The binder covers a sheet face on anthranilate phosphoribosyltransferase protein from Nitrososphaerota, where a patch of methionine, leucine and tyrosine side chains is bordered by charged residues. In the starting design, a 76-residue minibinder, the first strand pairs with one edge of this sheet, the first helix lies across the patch, and the C-terminal tail follows the other edge.

Target sequence: MTDAYVMLNCELGAEAEIVEKLKELEQVVDVFETIGTHDMLVKLQAENFEKIREIVSWNIQKLDKVRSTATLIKKDN

Starting binder sequence: GLPEVEIEVETSELTPETIALPIILAILMAAEEYPEENALVTVEFNGKGTIRILASPKDKKLAKELVALLFRKKSQ

Predicted complex (target, then binder):
Amino acid sequence: MTDAYVMLNCELGAEAEIVEKLKELEQVVDVFETIGTHDMLVKLQAENFEKIREIVSWNIQKLDKVRSTATLIKKDN
Amino acid sequence: GLPEVEIEVETSELTPETIALPIILAILMAAEEYPEENALVTVEFNGKGTIRILASPKDKKLAKELVALLFRKKSQ
């Protein structure tokens, strides 16, 4: 299993809608609101590094009203 | 040798303003694996730039506190 965090920005007022959609994903462990330069933080867990990248690319970055993401992925040996 | 944690950061925007939070989170991720010892944290940005951080238990505790202040868990 591989852990990751995704910081994302979204359109103003879209936070609740995006949280609802994110929680439909099995790999989403937690979702946090943020006070800083990003609107929320998402904790992911998936089989491996490449699965994390797939989820971010297809299930998060493609969500309507998500403007940008920054993803941190722990590399496994 | 020290325990090592490698973190890849993938982002479309990499500026001095946008680096600090990924670094704090990388230290948190190291704390989750090695909470009570020094760890060498290697953070790669978009497969290009690398920052290496020696994270002590004190640094890890601070990272946990900072993350808790900046991010609040959605209760639903």

All structures and binding changes described here are computed predictions, with no measurement to confirm them. Each round makes substitutions in the running best binder and is compared with it.

## Round 1: Strand, helix and tail

E10G, L28Q, R72H and K73R together rank worse than the starting design, which stays. Binder Gly10 keeps the backbone hydrogen bond to target Thr71 but gives up glutamate's packing and salt bridge with target Arg53. Binder Gln28 gains a hydrogen bond to target Tyr5, and the tail contacts persist. Removing the acid beside Arg53 is a plausible cause, though it is not tested alone.

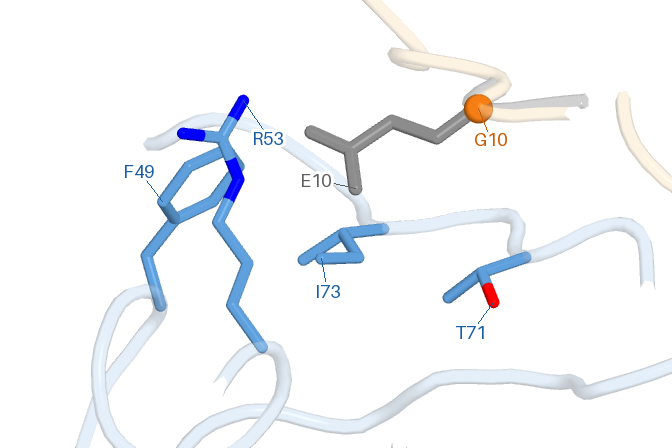
E10G near target Arg53 and Thr71, with the old side chain gray, the new one orange and target residues blue. Here and below, any dashes link polar atoms that lie close in one sampled model; a bond that most other predictions lack is treated as absent in the text.

## Round 2: Two tyrosines

E8Y and L28Y are predicted to boost binding and enter the running best. On the binder strand, Tyr8 loses a salt bridge to target Lys75 but still lies against that lysine and target Phe49, surfaces that may suit an aromatic ring. On the binder helix, Tyr28 only grazes target Tyr5, as leucine did, while Leu25 gains contact with Tyr5 and Glu32 is no longer close to the like charge of target Asp3. Either substitution could be responsible.

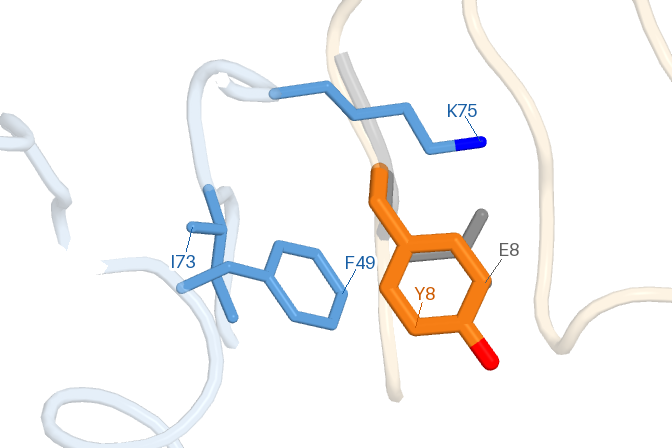
E8Y beside target Phe49, Ile73 and Lys75.

## Round 3: Positions 6 and 32

E6W with E32L ranks about the same and is not kept. Binder Trp6 preserves the strand's contacts with target Lys75. Binder Leu32 forfeits a hydrogen bond to target Tyr5 and a salt bridge to target Lys43, so these links seem dispensable unless the tryptophan offsets their loss.

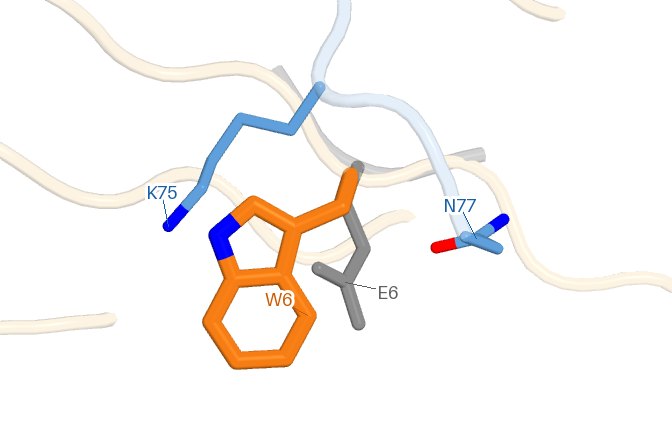
E6W beside target Lys75 and Asn77.

## Round 4: A helix proline

P22A is expected to enhance affinity and is carried forward. The proline touched target Met7, whereas alanine rests against target Leu72. Binder Thr11 gains a hydrogen bond to the backbone of target Thr69, although binder Leu25 leaves target Tyr5. Alanine is small and favors helices, which may let this segment settle more comfortably on the hydrophobic patch.

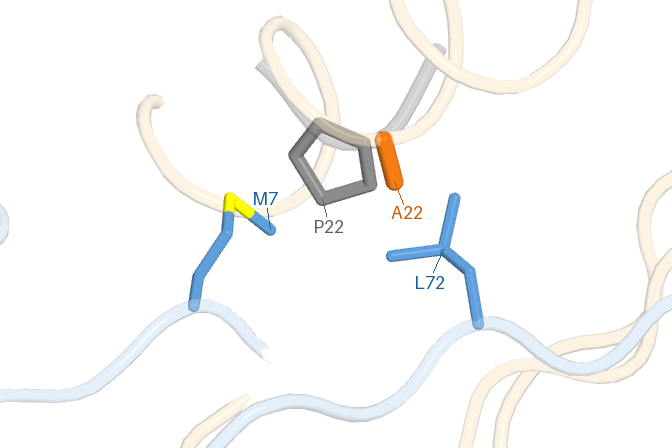
P22A with target Met7 and Leu72.

## Round 5: Positions 10 and 12

E10D and S12Q leave predicted binding essentially unchanged and are not adopted. The shorter binder Asp10 retains its charge but loses the salt bridge to target Arg53. Binder Gln12 forms hydrogen bonds with target Thr69 as binder Thr11 loses its own, so gains and losses may cancel.

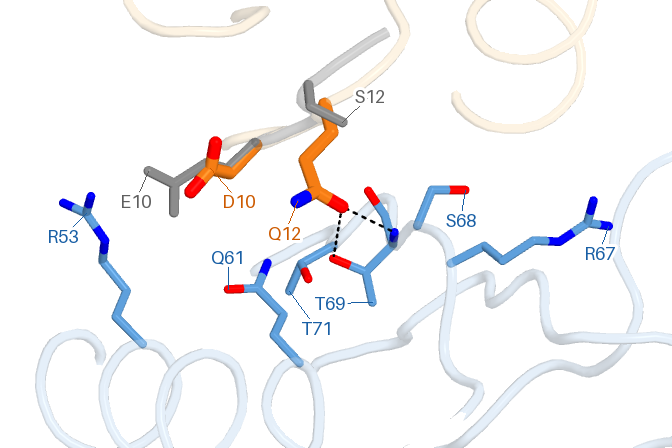
E10D and S12Q near target Arg53, Thr69 and Thr71.

## Round 6: Scattered sites

With L14P, L21T, E44R and R72Q, the design is predicted to bind better and becomes the running best. In the binder tail, Gln72 trades arginine's links to target Glu33 for a backbone hydrogen bond to target Ile35. Binder Thr21 still meets target Met7, binder Pro14 makes no lasting contact, and binder Arg44 drops a salt bridge to target Lys75.

Elsewhere, binder Ser12 bonds to the backbone of target Thr69 and binder Glu10 lies against target Arg53, while some other contacts lapse. Adjusted backbone pairing may explain the gain, but no single substitution can be credited.

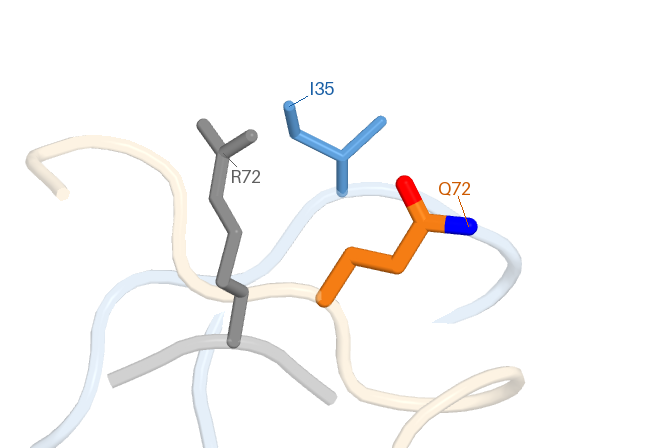
R72Q near target Ile35, with the old binder overlaid on the new pose.

## Round 7: Tryptophan at 29

M29W ranks far worse and is dropped. The binder's methionine fits among target Tyr5, Leu72 and Lys74. Tryptophan also reaches target Asp3 and Ala4, but binder Glu32 loses target Tyr5 and binder Glu17 loses target Thr37. Losses at both ends of the helix suggest that the rigid ring disturbs its seating, despite touching more residues.

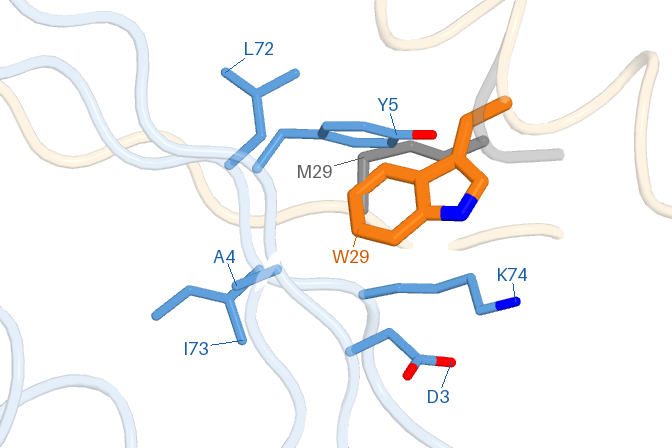
M29W among target Asp3, Ala4, Tyr5, Leu72 and Lys74.

## Round 8: Two adjacent pairs

E32I, E33D, L70R and F71M are expected to reduce affinity, so the running best stands. Binder Phe71 contacted target Met7, Thr34, His38 and Leu41, while methionine meets only target Phe32. Binder Ile32 loses the polar links to target Tyr5 and Lys43, and binder Asp33 keeps the salt bridge to target Lys74 without the packing. Binder Arg70 takes over backbone bonding to target Ile35. Vacating the phenylalanine site probably contributes.

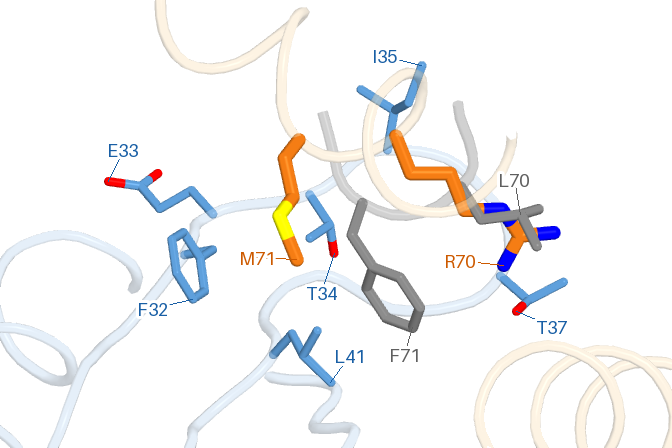
F71M and L70R near target Phe32, Thr34, Ile35 and Leu41, with the old binder overlaid on the new pose.

## Round 9: Positions 10, 13, 28 and 33

E10R, E13N, Y28N and E33K are predicted to diminish binding sharply and are discarded. Binder Arg10 puts a positive charge next to target Arg53, and binder Lys33 no longer engages target Lys74. Binder Asn13 loses target Ser68, and binder Asn28 loses a marginal contact with target Tyr5. Reversing two complementary charges is the likeliest explanation.

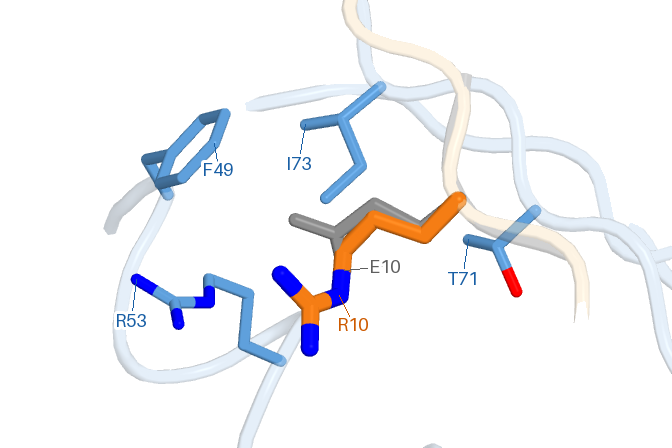
E10R near target Phe49, Arg53 and Thr71.

## Round 10: Helix and tail

A22G, E32N, F71W and K74R rank much worse and are set aside. Binder Gly22 has little contact with target Leu72, and binder Asn32 loses the bonds to target Tyr5 and Lys43. In the tail, Trp71 exchanges target His38 for Phe32, and Arg74 replaces a backbone bond to target Glu33 with a salt bridge. Backbone bonds from binder Ser12 and Gln72 also disappear. A looser helix and a shifted tail could both matter.

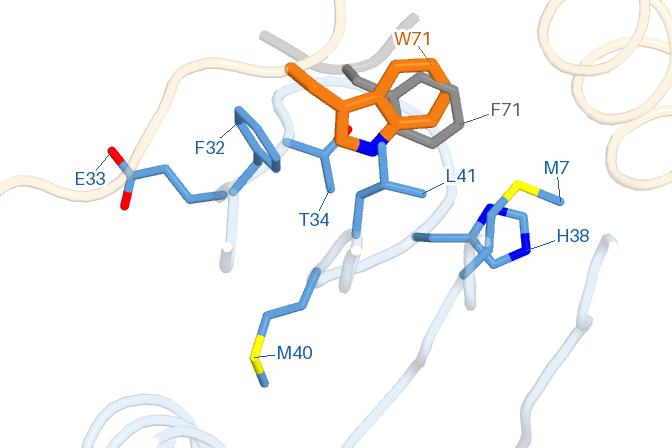
F71W among target Met7, Phe32, Thr34, His38 and Leu41.

## Round 11: Tyrosine at 9

The V9Y variant is predicted to bind far worse and is not kept. The binder's valine only brushed target Thr71 and Leu72, whereas tyrosine lies against target Ala70 and Leu72. The contacts do not explain the drop, though a large polar ring may fit poorly beside the paired strands.

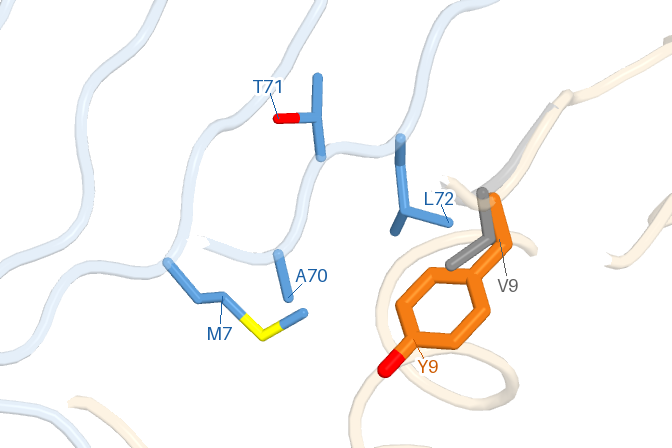
V9Y near target Met7, Ala70, Thr71 and Leu72.

## Round 12: Positions 10 and 29

E10K with M29F is expected to reduce affinity greatly, leaving the running best in place. Binder Lys10 loses the packing and salt bridge with target Arg53. Binder Phe29 spreads onto target Asp3 and Ala4, just as tryptophan did. Both charge and shape are plausible causes, and their shares cannot be separated.

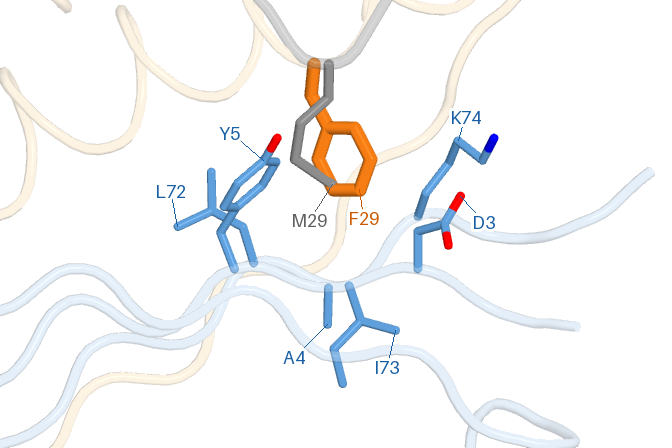
M29F among target Asp3, Ala4, Tyr5, Leu72 and Lys74.

## Round 13: Two lysines

A22K and E32K rank far worse and are dropped. Binder Lys22 brings a long, charged side chain against the nonpolar target Met7 and Leu72, and nearby binder Glu17 and Thr21 lose their contacts. Binder Lys32 gives up the bonds to target Tyr5 and Lys43. Crowding under the helix and the charge reversal may each contribute.

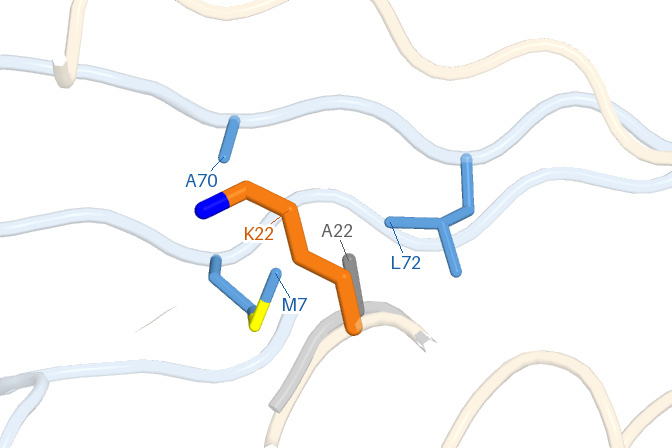
A22K beside target Met7, Ala70 and Leu72.

## Round 14: Positions 4 and 17

E4D and E17V make no appreciable difference to predicted binding and are not retained. Binder residue 4 only skims target Asn77 with either acid, and binder Val17 touches target Thr37 as glutamate did. The charge at position 17 appears unimportant.

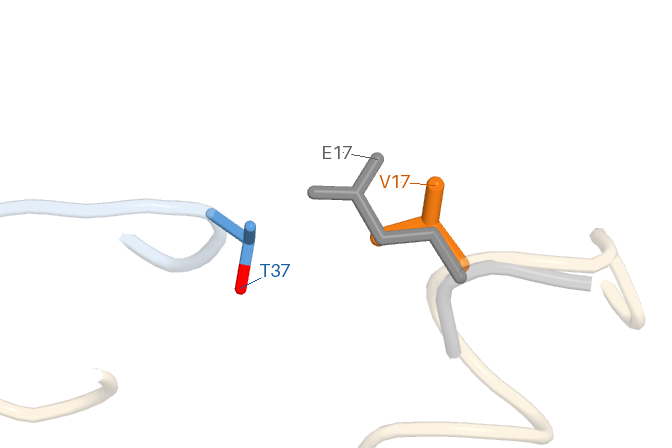
E17V beside target Thr37.

## Round 15: Lysine at 29

M29K is predicted to diminish binding strongly and is rejected. Binder Lys29 gains a salt bridge to target Asp3 but abandons target Tyr5 and Leu72, and binder Glu32 also loses Tyr5. An ion pair seems a poor exchange for hydrophobic cover here.

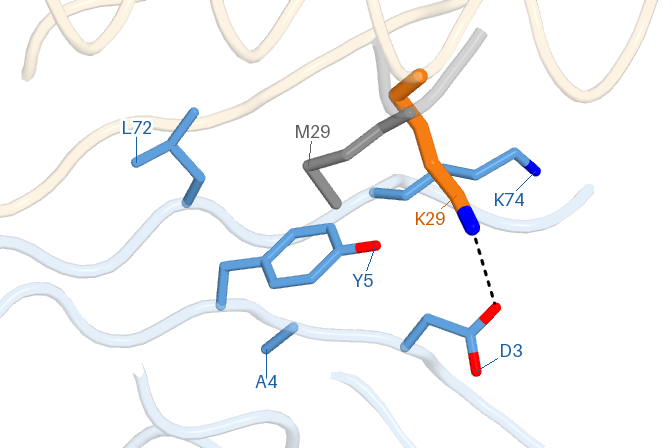
M29K among target Asp3, Tyr5, Leu72 and Lys74.

## Round 16: Both sheet edges

E10D, S12Y, F71N and Q72L rank worse, and none is kept. Binder Asp10 holds the salt bridge to target Arg53 but not the packing. Binder Tyr12 and Leu72 lose backbone bonds to target Thr69 and Ile35, respectively, and binder Asn71 leaves the phenylalanine site largely empty. Weaker attachment along both edges is a reasonable reading.

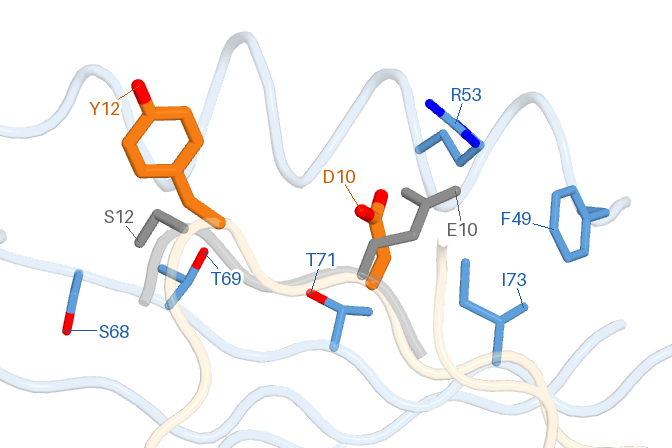
E10D and S12Y near target Arg53, Ser68, Thr69 and Thr71.

## Round 17: Isoleucine at 13

E13I ranks about level with the running best, which is retained. This binder loop residue touches target Ser68 with either side chain. Binder Ser12 loses its hydrogen bonding to target Thr69, suggesting that this link is not essential by itself.

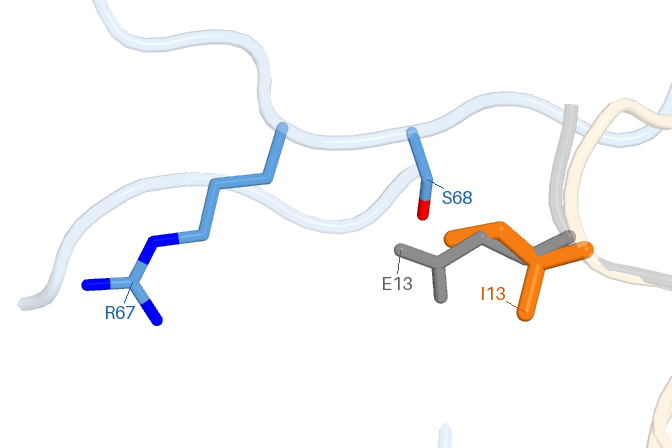
E13I beside target Arg67 and Ser68.

## Round 18: Positions 6 and 71

The design with E6R and F71D is predicted to bind worse and is set aside. Binder Arg6 keeps its backbone bond to target Lys75 and trades packing there for a hydrogen bond to target Asn77. Binder Asp71 makes only glancing contacts. Replacing a ring with a short acid near target Met7 and Leu41 is the more probable cost.

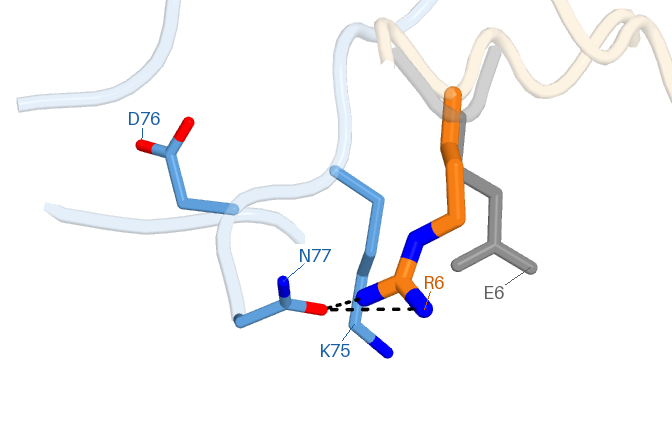
E6R beside target Lys75, Asp76 and Asn77.

## Round 19: Positions 17, 22, 33 and 73

E17M, A22N, E33K and K73H are expected to reduce affinity markedly and are not adopted. Binder Met17 loses target Thr37, and binder Asn22 sets a polar amide against target Leu72. Binder Lys33 leaves target Lys74 for a salt bridge with target Asp76, while binder His73 stays on target Phe32. Positions 22 and 33 are the main suspects, although neither is isolated.

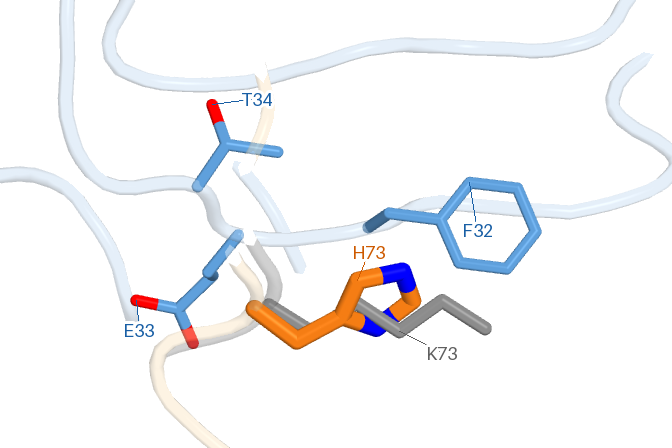
K73H near target Phe32, Glu33 and Thr34.

## The best design and what the target favors

The overall best is the round 6 design, which ranks far better than the start and carries E8Y, L14P, L21T, P22A, L28Y, E44R and R72Q.

Final binder sequence: GLPEVEIYVETSEPTPETIATAIILAIYMAAEEYPEENALVTVRFNGKGTIRILASPKDKKLAKELVALLFQKKSQ

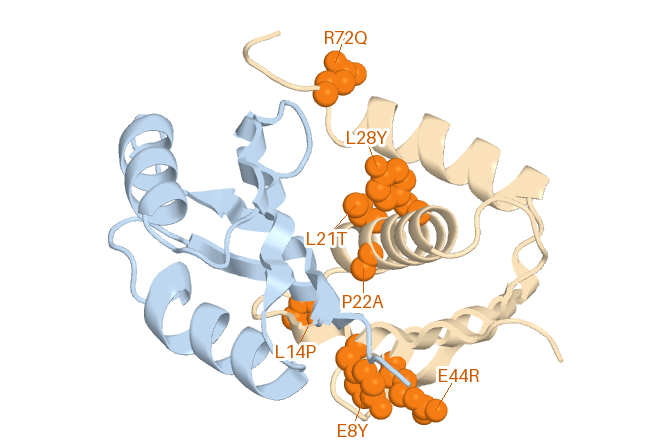
The final complex, with the target pale blue, the binder pale orange and side chains that differ from the start as orange spheres.

The predictions favor a binder that pairs its backbone with both sheet edges, at target Thr71, Ile73 and Lys75 on one side and Glu33 and Ile35 on the other, with well-fitted nonpolar side chains between them. Single substitutions give the clearest evidence. Binder position 22, over target Leu72, prefers alanine to proline. Position 29, over target Tyr5 and Leu72, prefers flexible, nonpolar methionine to tryptophan or lysine, and position 9 prefers compact valine to tyrosine.

Combined substitutions give more tentative support to binder Phe71 against target Met7 and Leu41, binder Tyr8 beside target Phe49, and acids at binder positions 10 and 33 facing target Arg53 and Lys74. Binder positions 4, 6, 13 and 17 appear more tolerant, and the polar links of binder Glu32 are not shown to be essential.

Predicted binding is poorer in designs with positive charge at binder position 10 or 33, a ring at 9 or 29, glycine or a polar residue at 22, or any tested replacement of Phe71. Extra contacts alone do not improve the ranking, and the predictions favor side chains that match this surface in size and charge.